# Side-chain swaps in a minibinder for the anti-sigma F factor antagonist

The target is the anti-sigma F factor antagonist from Bacillota.

Target sequence: MDVIFSVIGSTLITELFGELDHHAAETTRDKIDSAFKNYRTSNMIFDFSGVSFMDSSGIGMILGRYRKLKECGAGMAICACSKTVRSILNMAGVFSIIDYYDTKEEAIDSFKRKEVS

Starting minibinder: MESLLEKIKRAVMMFKAMLHYDEDEEEREAARKVLEELERIAERVEAGGGKVAPEELREVIERLRGYSSRLDPVAREALEILIEAMEEYIRENS

Co-folded model of the target and the binder:
Amino acid sequence: MDVIFSVIGSTLITELFGELDHHAAETTRDKIDSAFKNYRTSNMIFDFSGVSFMDSSGIGMILGRYRKLKECGAGMAICACSKTVRSILNMAGVFSIIDYYDTKEEAIDSFKRKEVS
Amino acid sequence: MESLLEKIKRAVMMFKAMLHYDEDEEEREAARKVLEELERIAERVEAGGGKVAPEELREVIERLRGYSSRLDPVAREALEILIEAMEEYIRENS
């Protein structure tokens, strides 16, 4: 599992690559938490275009990050899932609480609209 | 539309995932209790061919609400979504 971080505006873009299983979820969690703290961003996007599979540990990592962001008033979105990953997250009800976009650009734009306050 | 059983099974998967990252012991225990209730009612609904008595479902809702204040905010949000679906089922089948 590889992770790439980039920042656009006040949004941290977290691109994940590989399988998000138990071991990957633990190490990725720590990297994401450190990056969010370091960049001091207000929002986070998970870009799952490089993710081939995830299990309940991966879903838990996503939900755990959503909880942390929600506690500090930050936003989160998910984008660019494969059909397999999209089905897994939809079956787990994740999209009923975390916004989903087909593309990274749409997800970024969703936060630009909120920043115009 | 999605059946009651499918909605319950979705909540089961979400609560299983929350046990992996719920580090607060009280919140984890409440989520585990909710998961146990959801697994039990999922089995009942499946055994009943997708149906359950409204009064039985009302009892389940009361027990689930009893855990709400002990859940983390994300788990609480997920639970309220499911409870609304259960209440709609009751209205449609009463």
């Amino acid at each position: 599992m590889d992770v790439i971080f980039s920042v656009i505006g006040s949004t941290l873009i977290t691109e994940l690559f590989g399988e998000l299983d138990h071991h990957a979820a633990e190490t990725t969690r720590d990297k994401i938490d450190s990056a969010f703290k370091n960049y001091r961003t207000s929002n986070m996007i998970f870009d799952f275009s490089g993710v081939s599979f995830m299990d309940s540990s991966g879903i838990g990592m996503i939900l755990g990050r959503y909880r942390k962001l929600k506690e500090c008033g930050a936003g989160m979105a998910i984008c660019a899932c494969s059909k397999t990953v999209r089905s897994i997250l939809n079956m787990a009800g994740v999209f009923s609480i975390i916004d989903y976009y087909d593309t990274k650009e749409e997800a970024i734009d969703s936060f630009k609209r909120k920043e115009v306050s | 539309m999605e059946s009651l059983l499918e909605k319950i099974k979705r909540a089961v998967m979400m609560f299983k995932a929350m046990l992996h990252y719920d580090e607060d012991e009280e919140e984890r225990e409440a989520a585990r209790k909710v998961l146990e209730e959801l697994e039990r009612i999922a089995e009942r609904v499946e055994a009943g061919g997708g149906k359950v008595a409204p009064e039985e479902l009302r009892e389940v809702i009361e027990r689930l609400r009893g855990y709400s204040s002990r859940l983390d905010p994300v788990a609480r949000e997920a639970l309220e979504i499911l409870i609304e679906a259960m209440e709609e089922y009751i209205r449609e089948n009463s």

All structures and binding effects described here were predicted by computer, not measured.

Step 1. Given M13F+V74Q+I81V, predicted binding dropped. The binder's M13 had rested on target M91 and A92, V74 on target Y66 and R67, and I81 on target S96. The variant could not be placed reliably, so no swap could be singled out, and the starting design remained the running best.

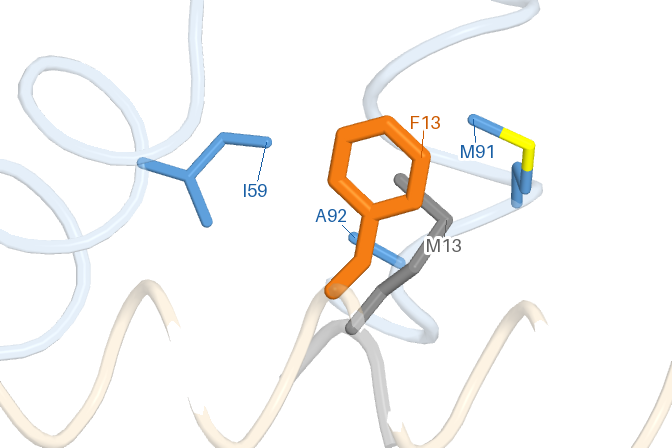
M13F near target I59, M91 and A92, with the old side chain gray, the new one orange and target residues blue. Dashes in these pictures mark polar contacts in a single prediction; the text counts only contacts that most of the models share.

Step 2. After R10Y+A17V, the computed affinity was lower. R10 had lain along target M91, A92 and G93, and A17 against target I59. A rigid ring or a branched valine may have crowded these spots, though the new complex was too uncertain to tell.

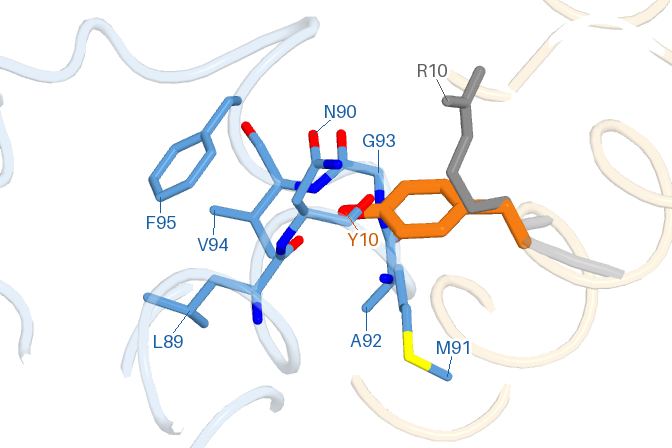
R10Y near target L89 through F95, with the variant laid onto the earlier design's pose.

Step 3. Given R10E+M14E+A17G, the model expected diminished binding. It found no dependable arrangement. M14 had touched target G93 and I97, a nonpolar patch likely to disfavor a charge, while glycine removed the methyl group facing target I59.

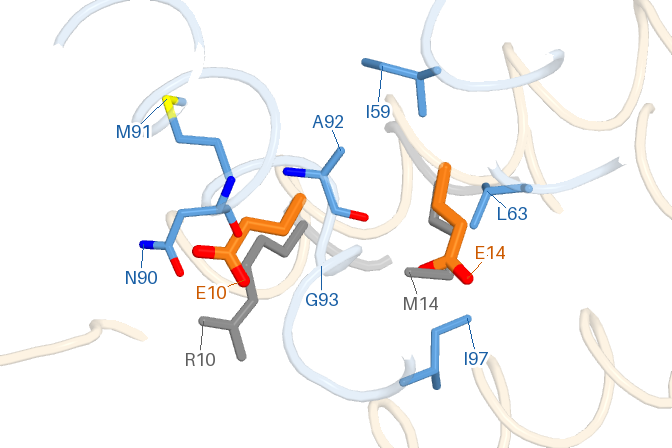
R10E+M14E near target I59, L63, N90 through G93 and I97.

Step 4. M13G+E77A was predicted to come out behind the running best. The swaps removed the side chain covering target M91 and A92 and the carboxylate that formed a salt bridge with target K70. Either loss could have mattered, but the resulting structure was unreliable.

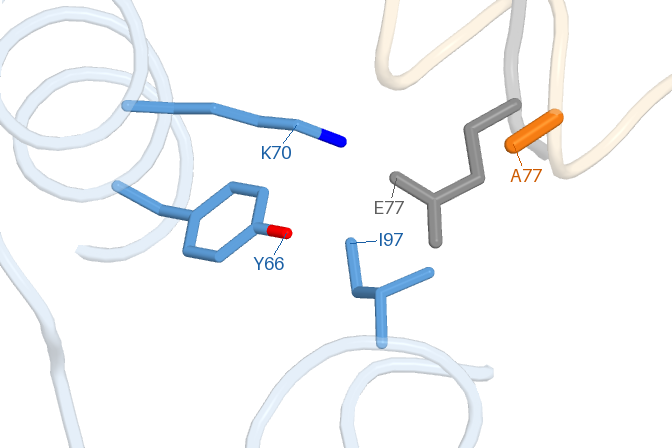
E77A near target Y66, K70 and I97.

Step 5. With M14F+A78F, predicted binding rose sharply. F14 kept methionine's contacts with target G93 and I97 and added L63 and A92. F78 reached target G93 and S96, where alanine had made no lasting contact. Glycine leaves room for a flat ring, so the pair probably buried more nonpolar surface. Both swaps entered the running best.

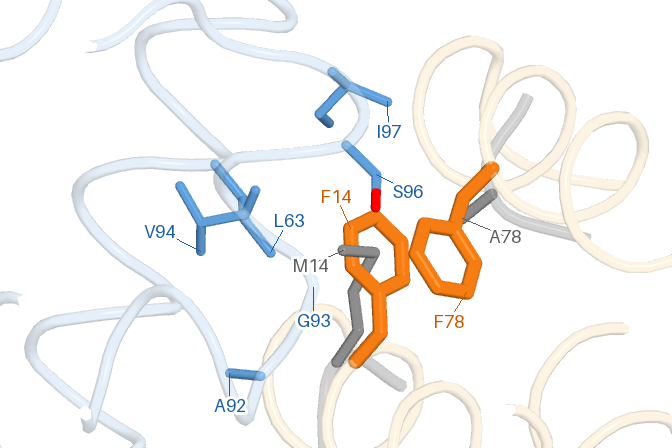
M14F+A78F near target L63, A92, G93, V94, S96 and I97.

Step 6. After Y21F+E27Q, the modelled affinity was much lower. F21 stayed over target G60 and G64 but lost tyrosine's contacts with L63 and R67. Uncharged Q27 only grazed target R67, its salt bridge gone. The binder's D22 also lost its bridge to that arginine, and F14 left target A92 and G93. Weaker pairing around R67 was a plausible cause.

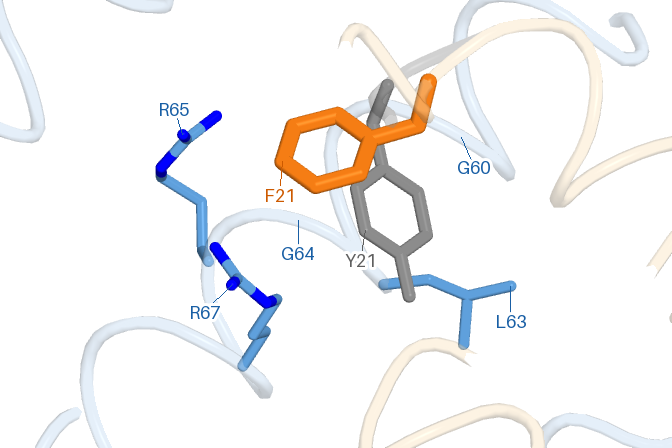
Y21F near target G60, L63, G64, R65 and R67.

Step 7. Given E23D+E27A+V74M, the model expected poorer binding. Position 23 had no stable target contact before or after, while A27 gave up the salt bridge to target R67. M74 kept target Y66 but traded R67 for L63 and I97. The longer side chain may have displaced its neighbors, since F14 and Y21 both shed contacts.

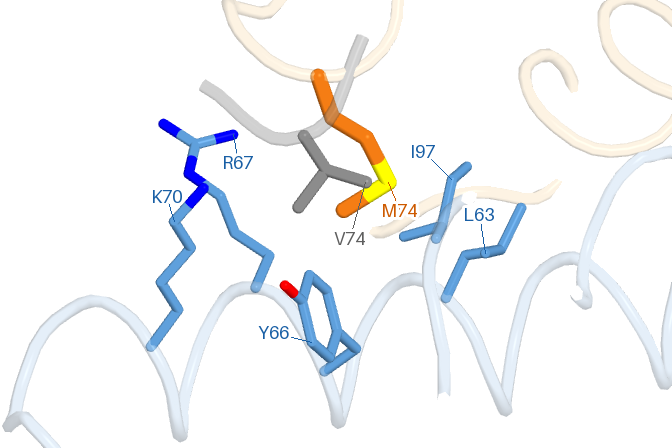
V74M near target L63, Y66, R67, K70 and I97.

Step 8. F14Y+E77D was predicted to fall far behind the running best. F14 had sat among target L63, A92, G93 and I97, where a hydroxyl might lack a partner. E77 had hydrogen-bonded to target Y66 and paired with K70, which a shorter aspartate might not reach. No trustworthy structure emerged to check either idea.

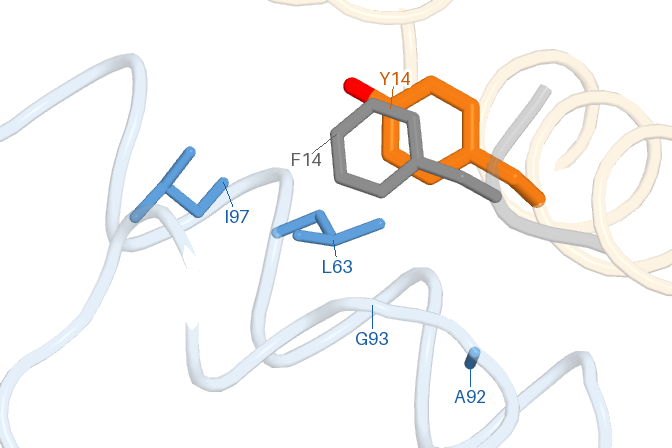
F14Y near target L63, A92, G93 and I97.

Step 9. Given H20E+F78A, predicted binding dropped steeply. H20 had hydrogen-bonded to target S56 and leaned on S57, whereas E20 merely brushed S56. A78 gave up the ring's contacts with target G93 and S96, and the binder's R10 lost a hydrogen bond to the target's N90 backbone. Both swaps thinned the interface, so either could have been responsible.

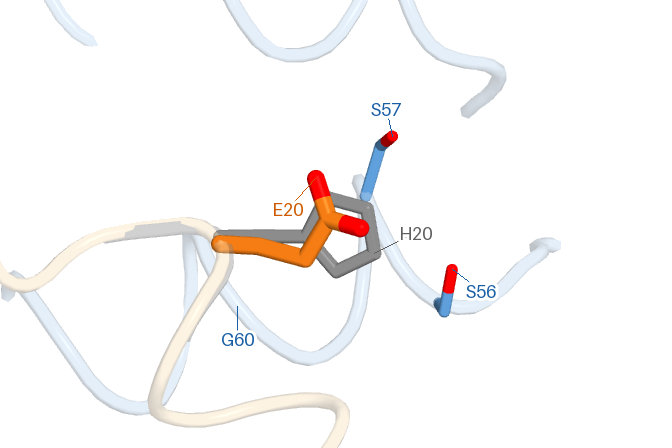
H20E near target S56, S57 and G60.

Step 10. After F14M+H20T+V74Y, the computed affinity was far lower. The swaps removed the ring beside target L63 and I97, shortened the partner of target S56, and added bulk beside target Y66 and R67. The variant's position was uncertain, leaving its new contacts unknown.

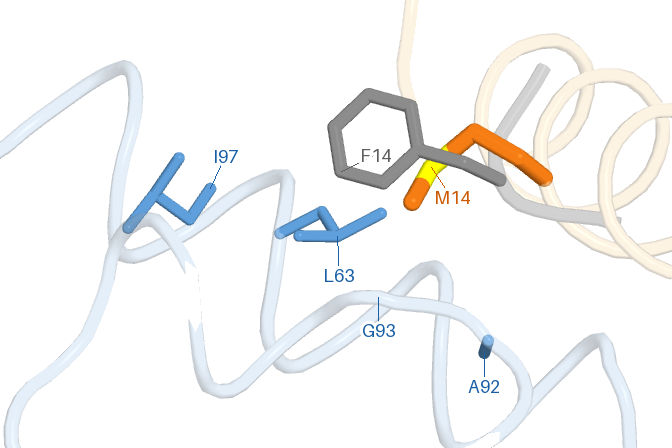
F14M near target L63, A92, G93 and I97.

Step 11. Given R10Q+P73I, the model expected improved binding. Q10 kept the hydrogen bond to the target's N90 backbone and the contacts with M91 and G93, though not A92. I73 settled against target R67 and K70, which proline had only skimmed, and the binder's E77 gained packing against target Y66. Covering the nonpolar stems of those basic residues may have helped, even as F14 left target A92 and G93. Both swaps were carried forward.

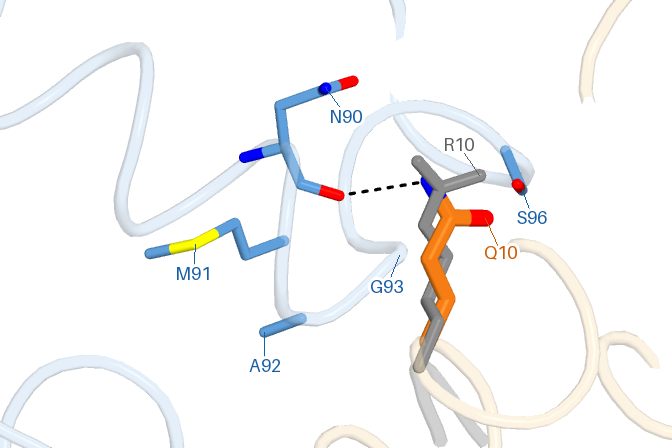
R10Q near target N90, M91, A92, G93 and S96.

Step 12. E2S+D72F was predicted to finish well behind the running best. E2 had scarcely reached target N90, so serine gave up little there. F72 still touched target R67 but could not form aspartate's salt bridge, the likelier cost. The binder's Y21 also lost target R67, and E77 lost target Y66.

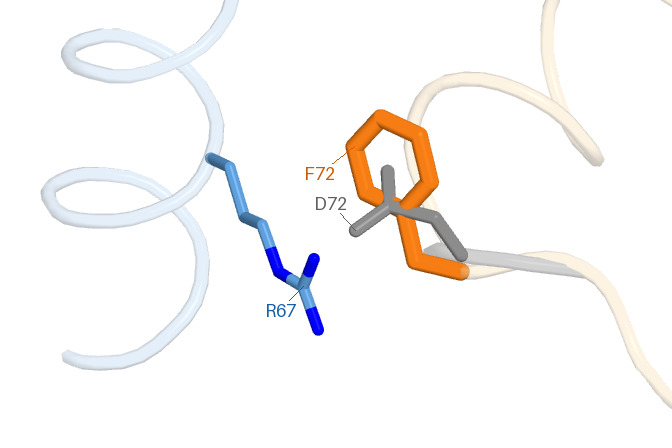
D72F near target R67.

Step 13. With M13I+A17E, predicted binding fell heavily. Isoleucine put a branch beside target M91 and A92, and glutamate put a large, charged group where alanine had met target I59. Burying that charge would probably be costly, although no credible complex was obtained.

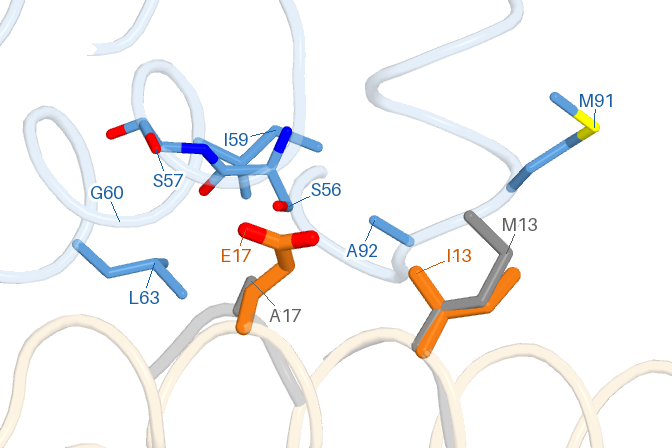
A17E+M13I near target S56, S57, I59, G60, L63, M91 and A92, with the variant laid onto the earlier design's pose.

Step 14. After A17S+D72M, the modelled affinity was much lower. S17 still met target I59, but brought a hydroxyl to a nonpolar neighbor. M72 touched target R67 without a salt bridge, and again Y21 lost target R67 and E77 its packing against target Y66. The echo of step 12 suggested that D72 helped organize this region.

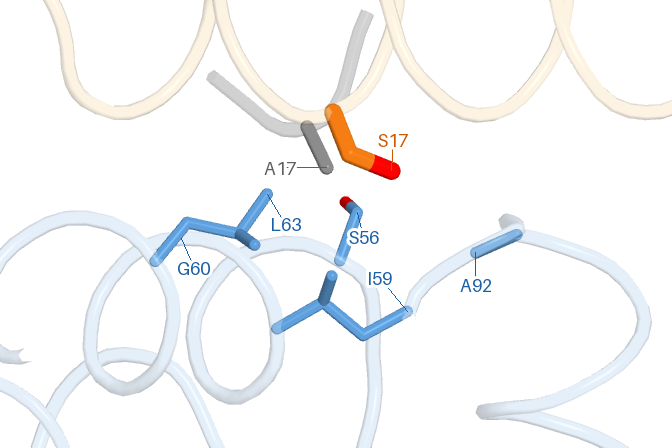
A17S near target S56, I59, G60, L63 and A92.

Step 15. Given L5E+I81V, the model expected essentially unaltered binding. Position 5 stayed clear of the target, and valine, like isoleucine, only lightly touched target S96 and I97. This hinted that I81V had not driven the loss in step 1. The running best was retained.

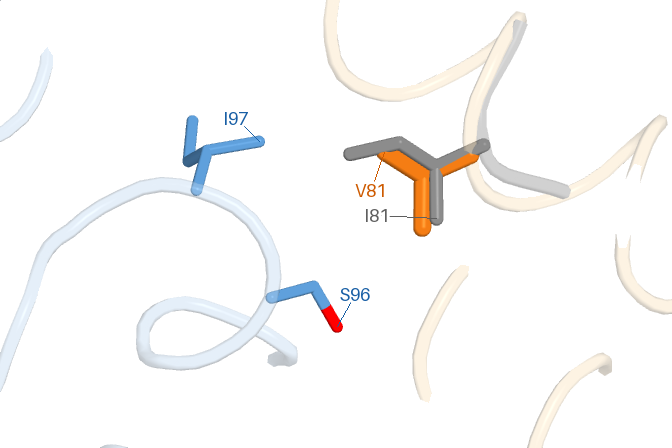
I81V near target S96 and I97.

Step 16. M1P+M13N+E88R was predicted to come out ahead of the running best. Positions 1 and 88 made no lasting target contact before or after. N13 stayed against target A92 and replaced methionine's packing on target M91 with a hydrogen bond to its backbone. That bond was the most visible explanation, though it was not tested alone and the binder's H20 lost its hydrogen bond to target S56. All three swaps were kept.

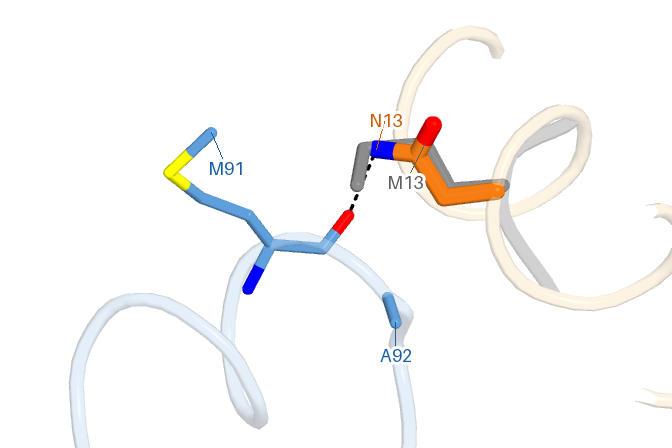
M13N near target M91 and A92.

The best design overall carried M1P+R10Q+M13N+M14F+P73I+A78F+E88R. It had a confidently modelled interface and was predicted to bind far better than the start.

Final minibinder: PESLLEKIKQAVNFFKAMLHYDEDEEEREAARKVLEELERIAERVEAGGGKVAPEELREVIERLRGYSSRLDIVAREFLEILIEAMERYIRENS

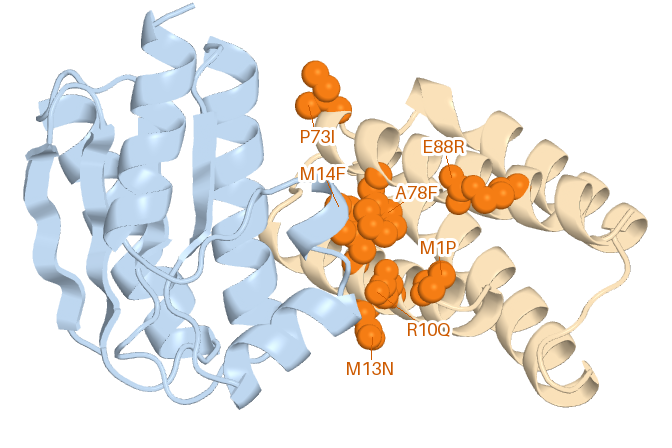
The whole final complex, with the target pale blue, the binder pale orange and side chains that differ from the start as orange spheres.

Because swaps always came in groups, preferences at single positions are inferences. The predictions favor phenylalanine at binder positions 14 and 78, covering target L63, I97, G93 and S96, with alanine at 17 against target I59 and tyrosine at 21 over target G60 and G64. They favor amides at 10 and 13 that hydrogen-bond to the target backbone at N90 and M91, and histidine at 20 beside target S56 and S57.

Around the target's basic residues, the predictions favor acids: D22, E27 and D72 for target R67, and E77 for target K70 and Y66. Aliphatic I73 and V74 complete that patch, while position 81 appears to tolerate valine. They argue against neutralizing 27, 72 or 77, shortening 77, enlarging 74, putting polar groups at 14, or replacing the alanine at 17.